Designing a nanobody against Halolamina TrmB

The target is the sugar-specific transcriptional regulator TrmB from Halolamina, possibly a single domain of it.

Target sequence: MSMAHDPRGPSNIEPEVFEALWRLYRSGETDLLDGGVPTPRLARELGRTRKTVYGVLQRLEAQGVVTQVHGAAPENYRARLSWAPVALLNGGEER

Starting nanobody, numbered sequentially like the target: EVQLVESGGGVVQPGGSLRLSCVASRITVSSSAMAWYRQTPGNQRDWLATIFPSGSTMYADSVKGRFTVSRDNAKNTVYLQMNSLRPEDTALYYCRDYYNNYWGQGTLVTVSS

Computed backbone of the complex, before any changes:
């Protein structure tokens, strides 16, 4: 029986972060200029702290499944890095 | 050592259907994001579909409505049901395990009259 929603399990947060990133990126909730999904947006989606989500994203980046991309914040046009699933940058869409 | 073995490829007429299988060993498919890709000669691999640990699925626009990804956790197997096949679906089809960054060897699908 799956315990995927047990908040005490550390492995549960990695899949939740990855799925949320994939969903938000695919839906276009991304920074301008081909940006990704910023950490604060993922944290709000998941009801988790920004620090916790960022730490998970760094682990996923080390595994080669997510990466940071350059873009511009929609609220003030300042350059910033944000997150994208690697699969959707290569081989998944025509740009 | 993780192994992903694709099967079910073959030759099919346009408008036909095929079901591809990806049998995994030494990992649990329900604990990873499992995906299907395809590749034509001289081109980069294209993402098609992903099934997440939650059971949620996502599809590339080119195959949405025609392809369905699913899994059978008891058999540790991921499937790609391909309907309404077109000649442009001709490709080598691969299964991928994102969390361990493994690929299968591929299975060939040819859509031809």
């Amino acid at each position: 029986m799956s315990m995927a929603h047990d908040p005490r399990g550390p492995s549960n947060i990695e899949p939740e972060v990855f799925e949320a990133l994939w969903r938000l990126y695919r839906s276009g909730e991304t920074d301008l200029l081909d940006g990704g999904v910023p950490t604060p947006r993922l944290a709000r989606e998941l009801g988790r702290t920004r620090k916790t989500v960022y730490g998970v994203l760094q682990r996923l980046e080390a595994q080669g499944v997510v990466t940071q991309v350059h873009g511009a914040a929609p609220e003030n046009y300042r350059a910033r890095l944000s997150w994208a699933p690697v699969a959707l940058l290569n081989g998944g869409e025509e740009r | 050592e993780v192994q992903l073995v694709e099967s079910g490829g073959g030759v099919v007429q346009p408008g036909g259907s095929l079901r591809l299988s990806c049998v995994a060993s030494r990992i649990t498919v329900s604990s990873s994001a499992m995906a299907w890709y395809r590749q034509t000669p001289g081109n980069q691999r294209d993402w098609l579909a992903t099934i997440f640990p939650s059971g949620s699925t996502m599809y590339a626009d080119s195959v949405k409505g025609r392809f369905t990804v699913s899994r059978d956790n008891a058999k540790n197997t991921v499937y790609l049901q391909m309907n309404s096949l077109r000649p442009e679906d001709t490709a080598l089809y691969y299964c991928r395990d994102y969390y361990n960054n493994y690929w299968g060897q591929g299975t060939l699908v040819t859509v031809s009259s």

All structures and all changes in binding described here come from prediction, and none has been measured.

1. What does Y98F do in the binder's CDR3? Predicted affinity falls relative to the starting design, which is the first baseline. The change removes a hydroxyl and keeps the ring. Neither design can be placed reliably on the target, so contacts cannot explain the difference.

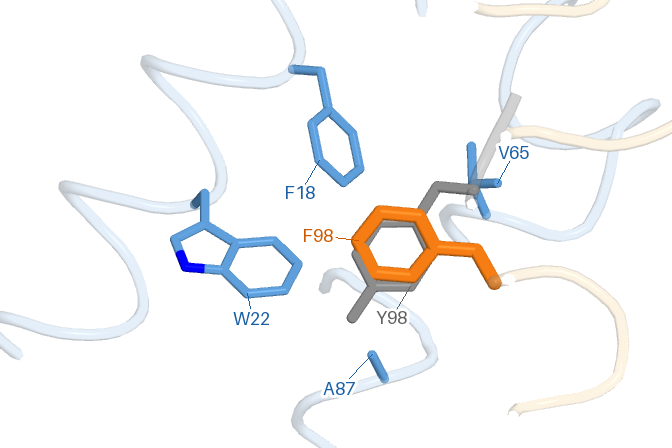
Y98F near target F18, W22, V65 and A87, with the old side chain in gray, the new one in orange and the target's residues in blue. In every panel, a dashed line is a polar contact in that particular model; the text follows the consensus of the predictions, so the two can differ.

2. How does A33W fare in CDR1? It is computed to be unfavorable. A methyl group gives way to a bulky indole, but the binding position remains uncertain, so a clash would be only a guess.

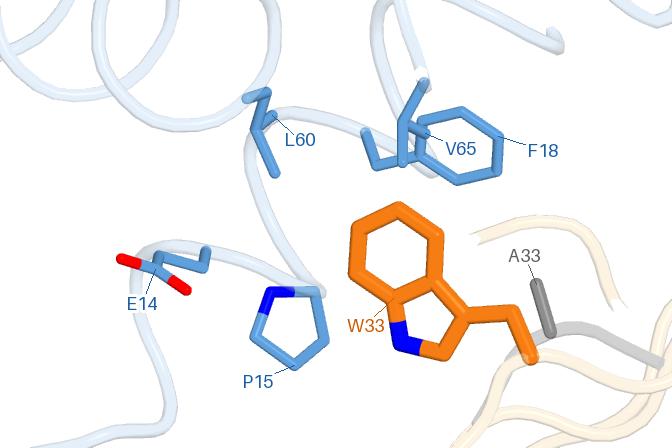
A33W with target E14, P15, F18, L60 and V65.

3. What happens with Y98R? Predicted affinity decreases. This puts a flexible, positively charged side chain in CDR3, and there is still no dependable model of the complex to show what it meets.

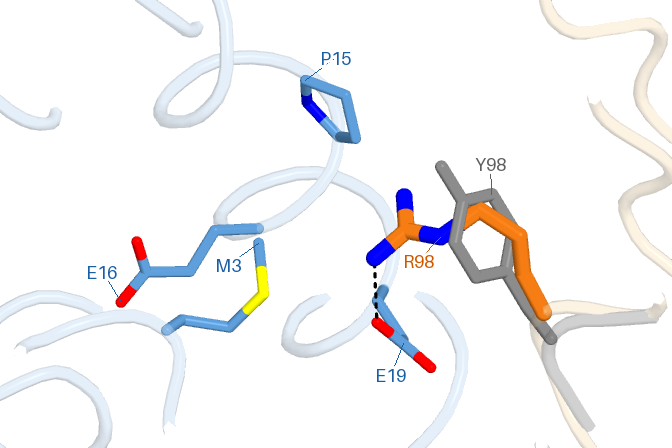
Y98R near target M3, P15, E16 and E19, with the old binder laid onto the new pose.

4. What is the effect of F52L in CDR2? Predicted affinity falls. Leucine keeps the position hydrophobic while giving up the flat ring, though with both placements in doubt no particular contact can be blamed.

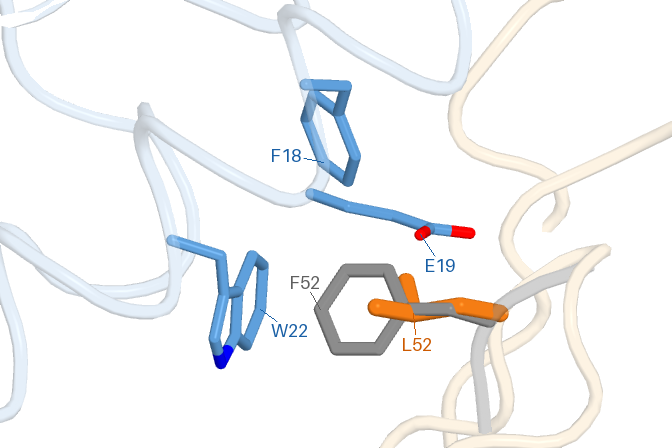
F52L with target F18, E19 and W22.

5. How does Y98T compare with the baseline? This variant is computed to be unfavorable. Threonine retains a hydroxyl on a much shorter, branched side chain, and the binder's position stays unresolved.

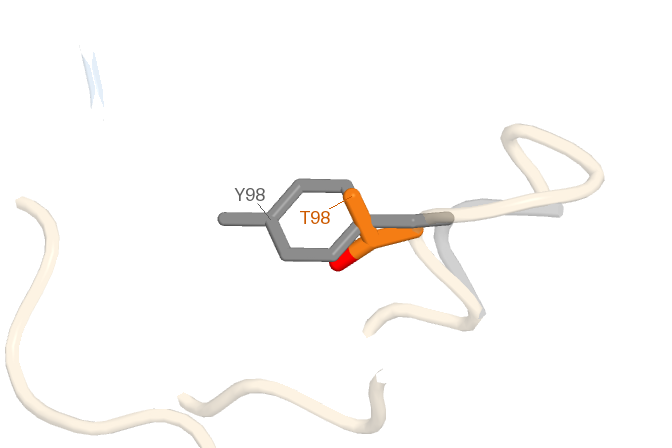
Y98T with the old binder laid onto the new pose and no target residue close enough to draw.

6. What follows from F52D? Predicted affinity decreases. A small acid replaces the hydrophobic ring in CDR2, with no trustworthy interface to interpret before or after.

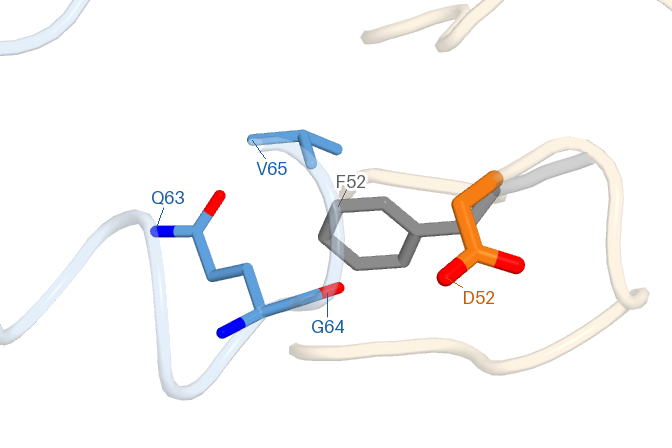
F52D near target Q63, G64 and V65, with the old binder laid onto the new pose.

7. What does S54H do, also in CDR2? It lowers predicted affinity. Histidine is larger than serine and can also form hydrogen bonds, but the models are too uncertain to assign either one a partner.

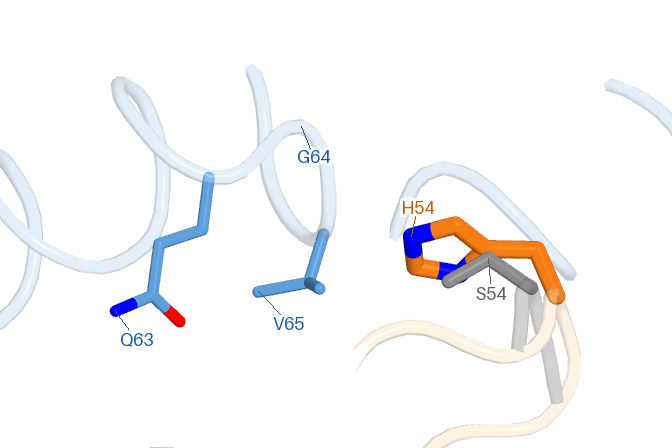
S54H near target Q63, G64 and V65, with the old binder laid onto the new pose.

8. How does F52V fare? Predicted affinity falls. Valine offers less hydrophobic surface than phenylalanine, although the unsettled placement leaves the cause open. The starting design remains the baseline.

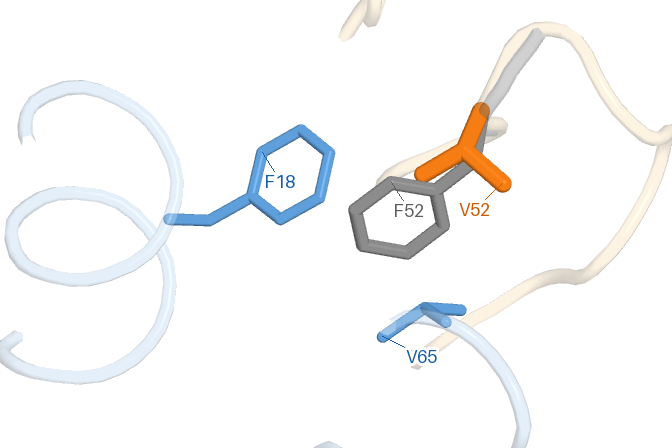
F52V near target F18 and V65, with the old binder laid onto the new pose.

9. What happens with M58D in CDR2? Predicted affinity rises sharply, and this variant becomes the baseline. Where the methionine design had no reliable placement, D58 now lies against the target's helical residues W22 and R26, hydrogen bonding to the first and forming a salt bridge with the second. A carboxylate can both accept a bond from an indole NH and pair with arginine, which methionine is poorly equipped to do. This probably anchors the binder.

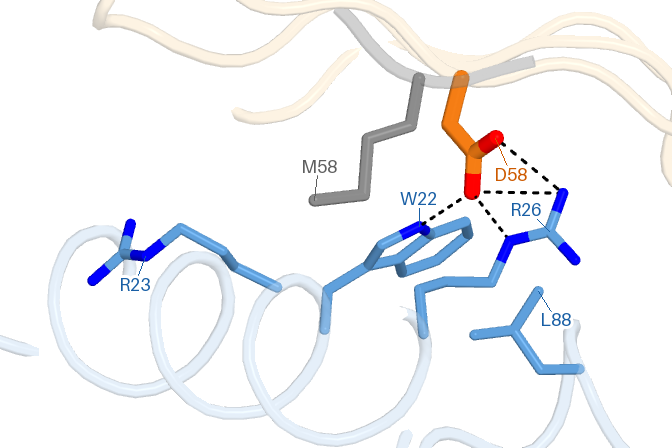
M58D with target W22, R23, R26 and L88.

10. What does F52D do with D58 in place? Predicted affinity decreases steeply. In the baseline, the binder's F52 rests against target F18, E19 and W22; with aspartate, the complex can no longer be modelled with confidence. The acid probably sacrifices hydrophobic contact while bringing a like charge close to E19.

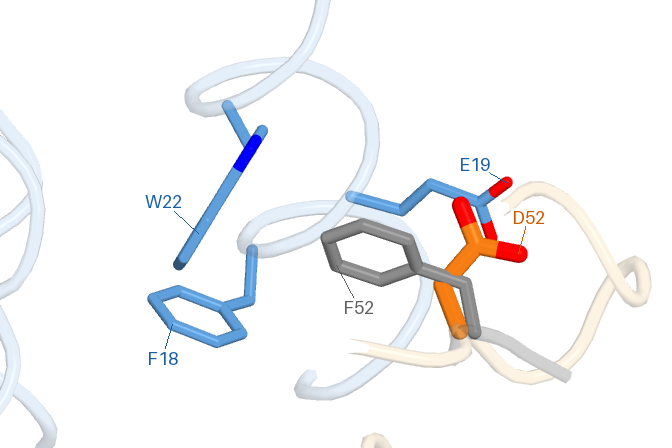
F52D with target F18, E19 and W22, the variant laid onto the earlier design's pose.

11. What is the effect of R96P in CDR3? Predicted affinity is essentially unchanged, and the baseline stays. R96 forms a salt bridge with target E94, whereas proline has no lasting partner. The binder shifts: its Y98 leaves target V65, and its Y99 moves from target E14 and P15 to V65. The salt bridge appears dispensable, though the rearrangement could mask its loss.

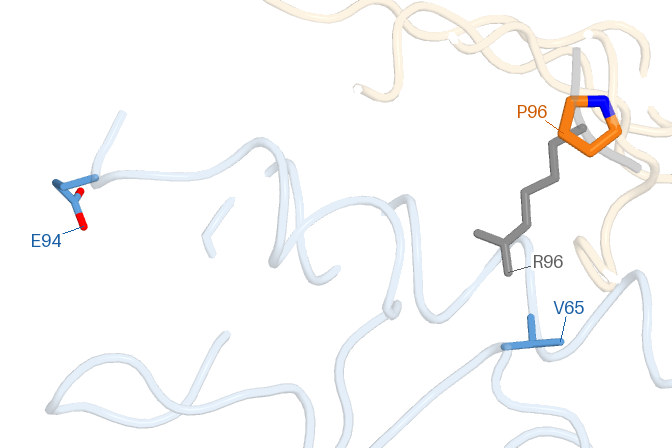
R96P with target V65 and E94.

12. How does F52W compare? It is computed to be unfavorable. Tryptophan still touches target E19 and W22 but loses F18. The binder's S56 gains a hydrogen bond to E19, while D58 no longer fits closely against target W22 and R26. The larger ring seems to disturb the neighboring anchor.

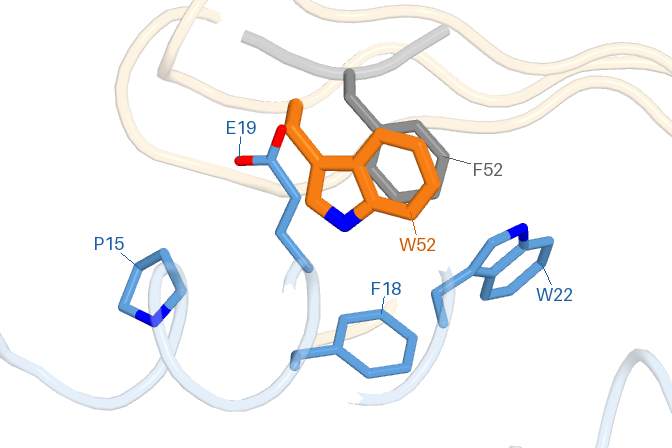
F52W with target P15, F18, E19 and W22.

13. What follows from F52N? Predicted affinity falls a long way. The ring's contacts with target F18, E19 and W22 give way to an uncertain placement. Asparagine is neutral, so charge repulsion is unlikely to be the whole explanation for F52D; both changes remove a broad nonpolar surface.

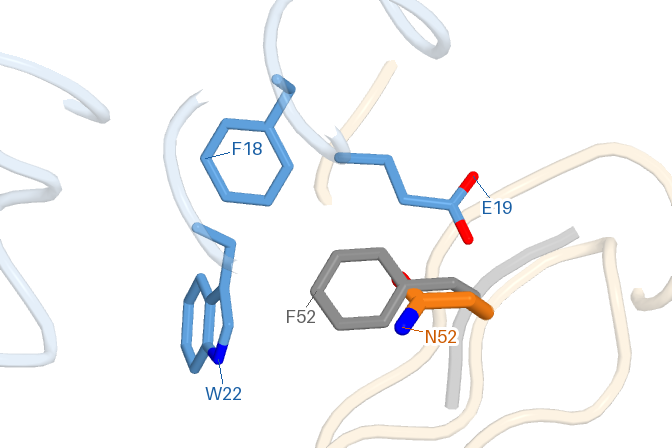
F52N with target F18, E19 and W22.

14. What happens with F52I? The change is computed to be strongly unfavorable, and the binding position again becomes doubtful. Hydrophobicity alone is evidently insufficient. Isoleucine, which branches close to the backbone, probably cannot cover target F18 and W22 as a flat ring does.

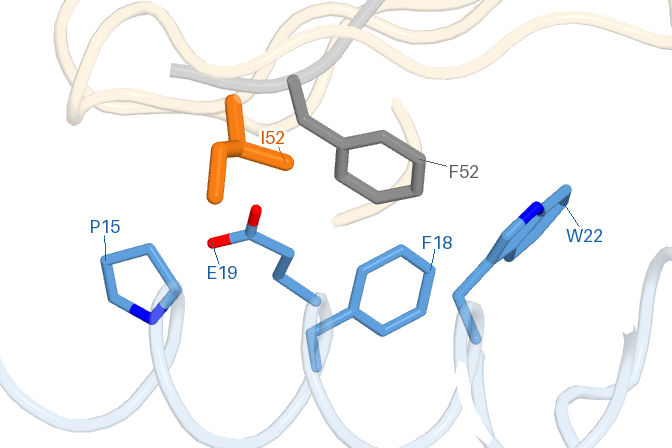
F52I with target P15, F18, E19 and W22.

15. What does D58E do? Predicted affinity decreases greatly. Glutamate keeps the salt bridge to target R26 and still touches both R26 and W22, but the hydrogen bond to W22 disappears. With the charge the same, the likely cause is geometry: one extra methylene puts the carboxylate where it cannot serve both partners.

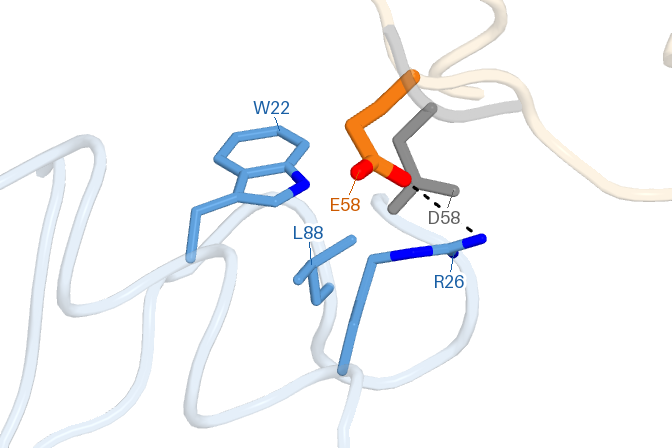
D58E with target W22, R26 and L88.

16. How does Y99F fare in CDR3? Predicted affinity increases, and the change joins D58 in the baseline. Tyrosine touches target E14 and P15, while phenylalanine keeps P15 and trades E14 for F18 and L60. Shedding the hydroxyl plausibly lets the ring settle into more hydrophobic surroundings. Elsewhere, the binder's S56 gains a hydrogen bond to target E19 and its Y98 reaches target A87, which may also contribute.

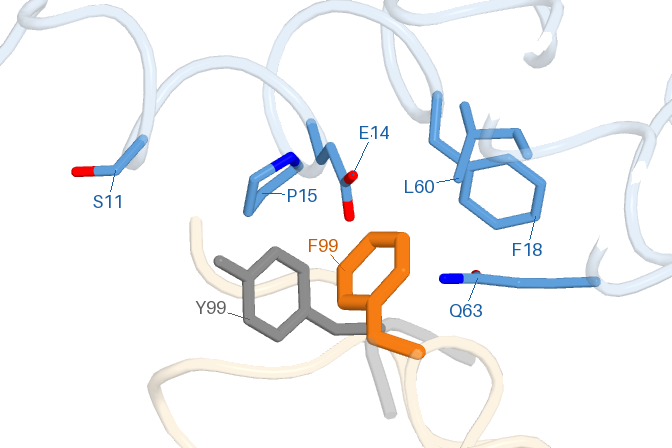
Y99F with target S11, E14, P15, F18, L60 and Q63.

17. What is the effect of R96K? Predicted affinity holds about level, so R96 is retained. Lysine preserves the positive charge but loses the salt bridge to target E94 and finds no stable replacement. Together with R96P, this suggests that the bridge adds little.

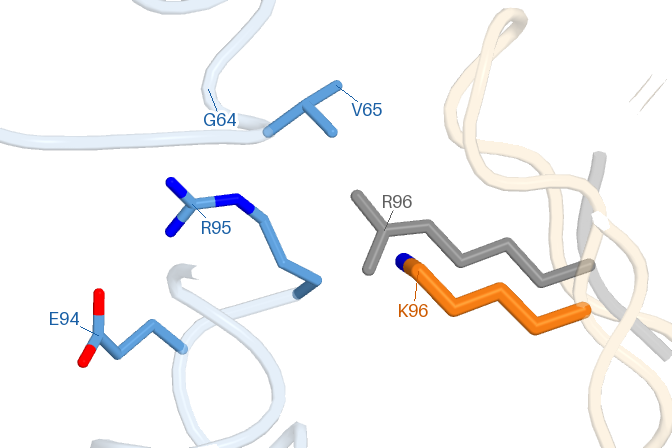
R96K with target G64, V65, E94 and R95.

18. What happens with Y98L? Predicted affinity rises, making this the new baseline. Leucine keeps tyrosine's contacts with target F18, W22 and A87 and gives up V65. The binder shifts, and its framework finds new partners. Y37 leaves target E94, hydrogen bonds to the backbone of A87 and touches G92, while Q44 moves from target E93 to N90. A compact hydrophobic side chain may allow this better seating. The earlier changes at position 98 were made without D58 or F99, so they are not directly comparable.

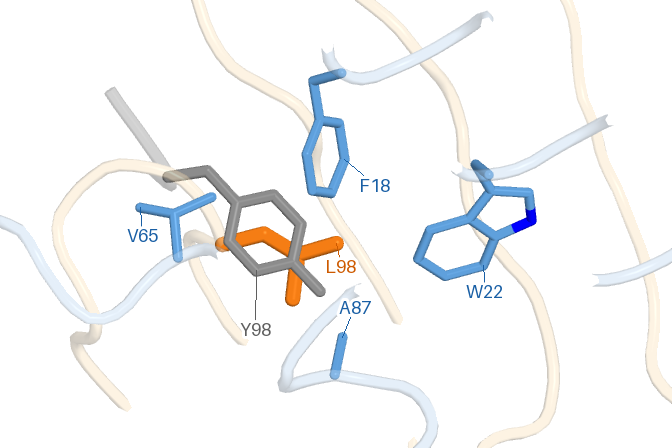
Y98L with target F18, W22, V65 and A87.

19. What does F52L do on this baseline? It is computed to be unfavorable and is not kept. Leucine reaches the same target residues as phenylalanine: F18, E19 and W22. The binder's S56 loses its hydrogen bond to E19, while the backbone of S54 gains one and D58 gains contact with target R26. These exchanges do not clearly explain the decrease, but the ring may simply fit the aromatic patch better.

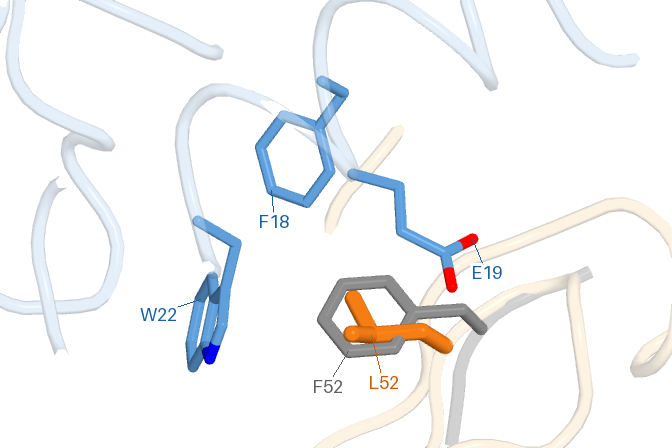
F52L with target F18, E19 and W22.

The best design overall is M58D + Y98L + Y99F. Its predicted affinity is far above that of the starting nanobody, and its interface is modelled with confidence.

Final sequence: EVQLVESGGGVVQPGGSLRLSCVASRITVSSSAMAWYRQTPGNQRDWLATIFPSGSTDYADSVKGRFTVSRDNAKNTVYLQMNSLRPEDTALYYCRDLFNNYWGQGTLVTVSS

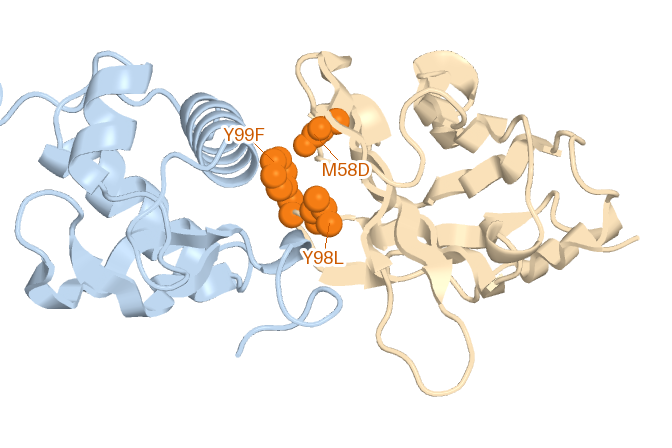
The whole final complex, with the target in pale blue, the binder in pale orange and the side chains that differ from the start as orange spheres.

What does this target want from a binder? The predictions favor covering the helical face formed by its P15, F18, E19, W22 and R26. At binder position 58 they favor aspartate, which engages both W22 and R26. At 52 they favor phenylalanine, spanning F18, E19 and W22 and outperforming every replacement tried. In CDR3 they favor nonpolar side chains, with leucine at 98 against F18, W22 and A87, and phenylalanine at 99 against P15 and F18.

Other binder residues support this core in the model. S54 and S56 hydrogen bond to target E19, and the backbone of Y59 bonds to R26. In the framework, W47 lies against target W22, R26 and L88, and Y37 bonds to the backbone of A87. These roles are largely untested. Position 96 tolerates both proline and lysine, though neither was tried after Y98L.

Above all, the predictions argue against lengthening the acid at 58 and against placing aspartate, asparagine or isoleucine at 52, with smaller penalties there for tryptophan and leucine. They favor a precisely placed negative charge beside a closely fitted hydrophobic patch.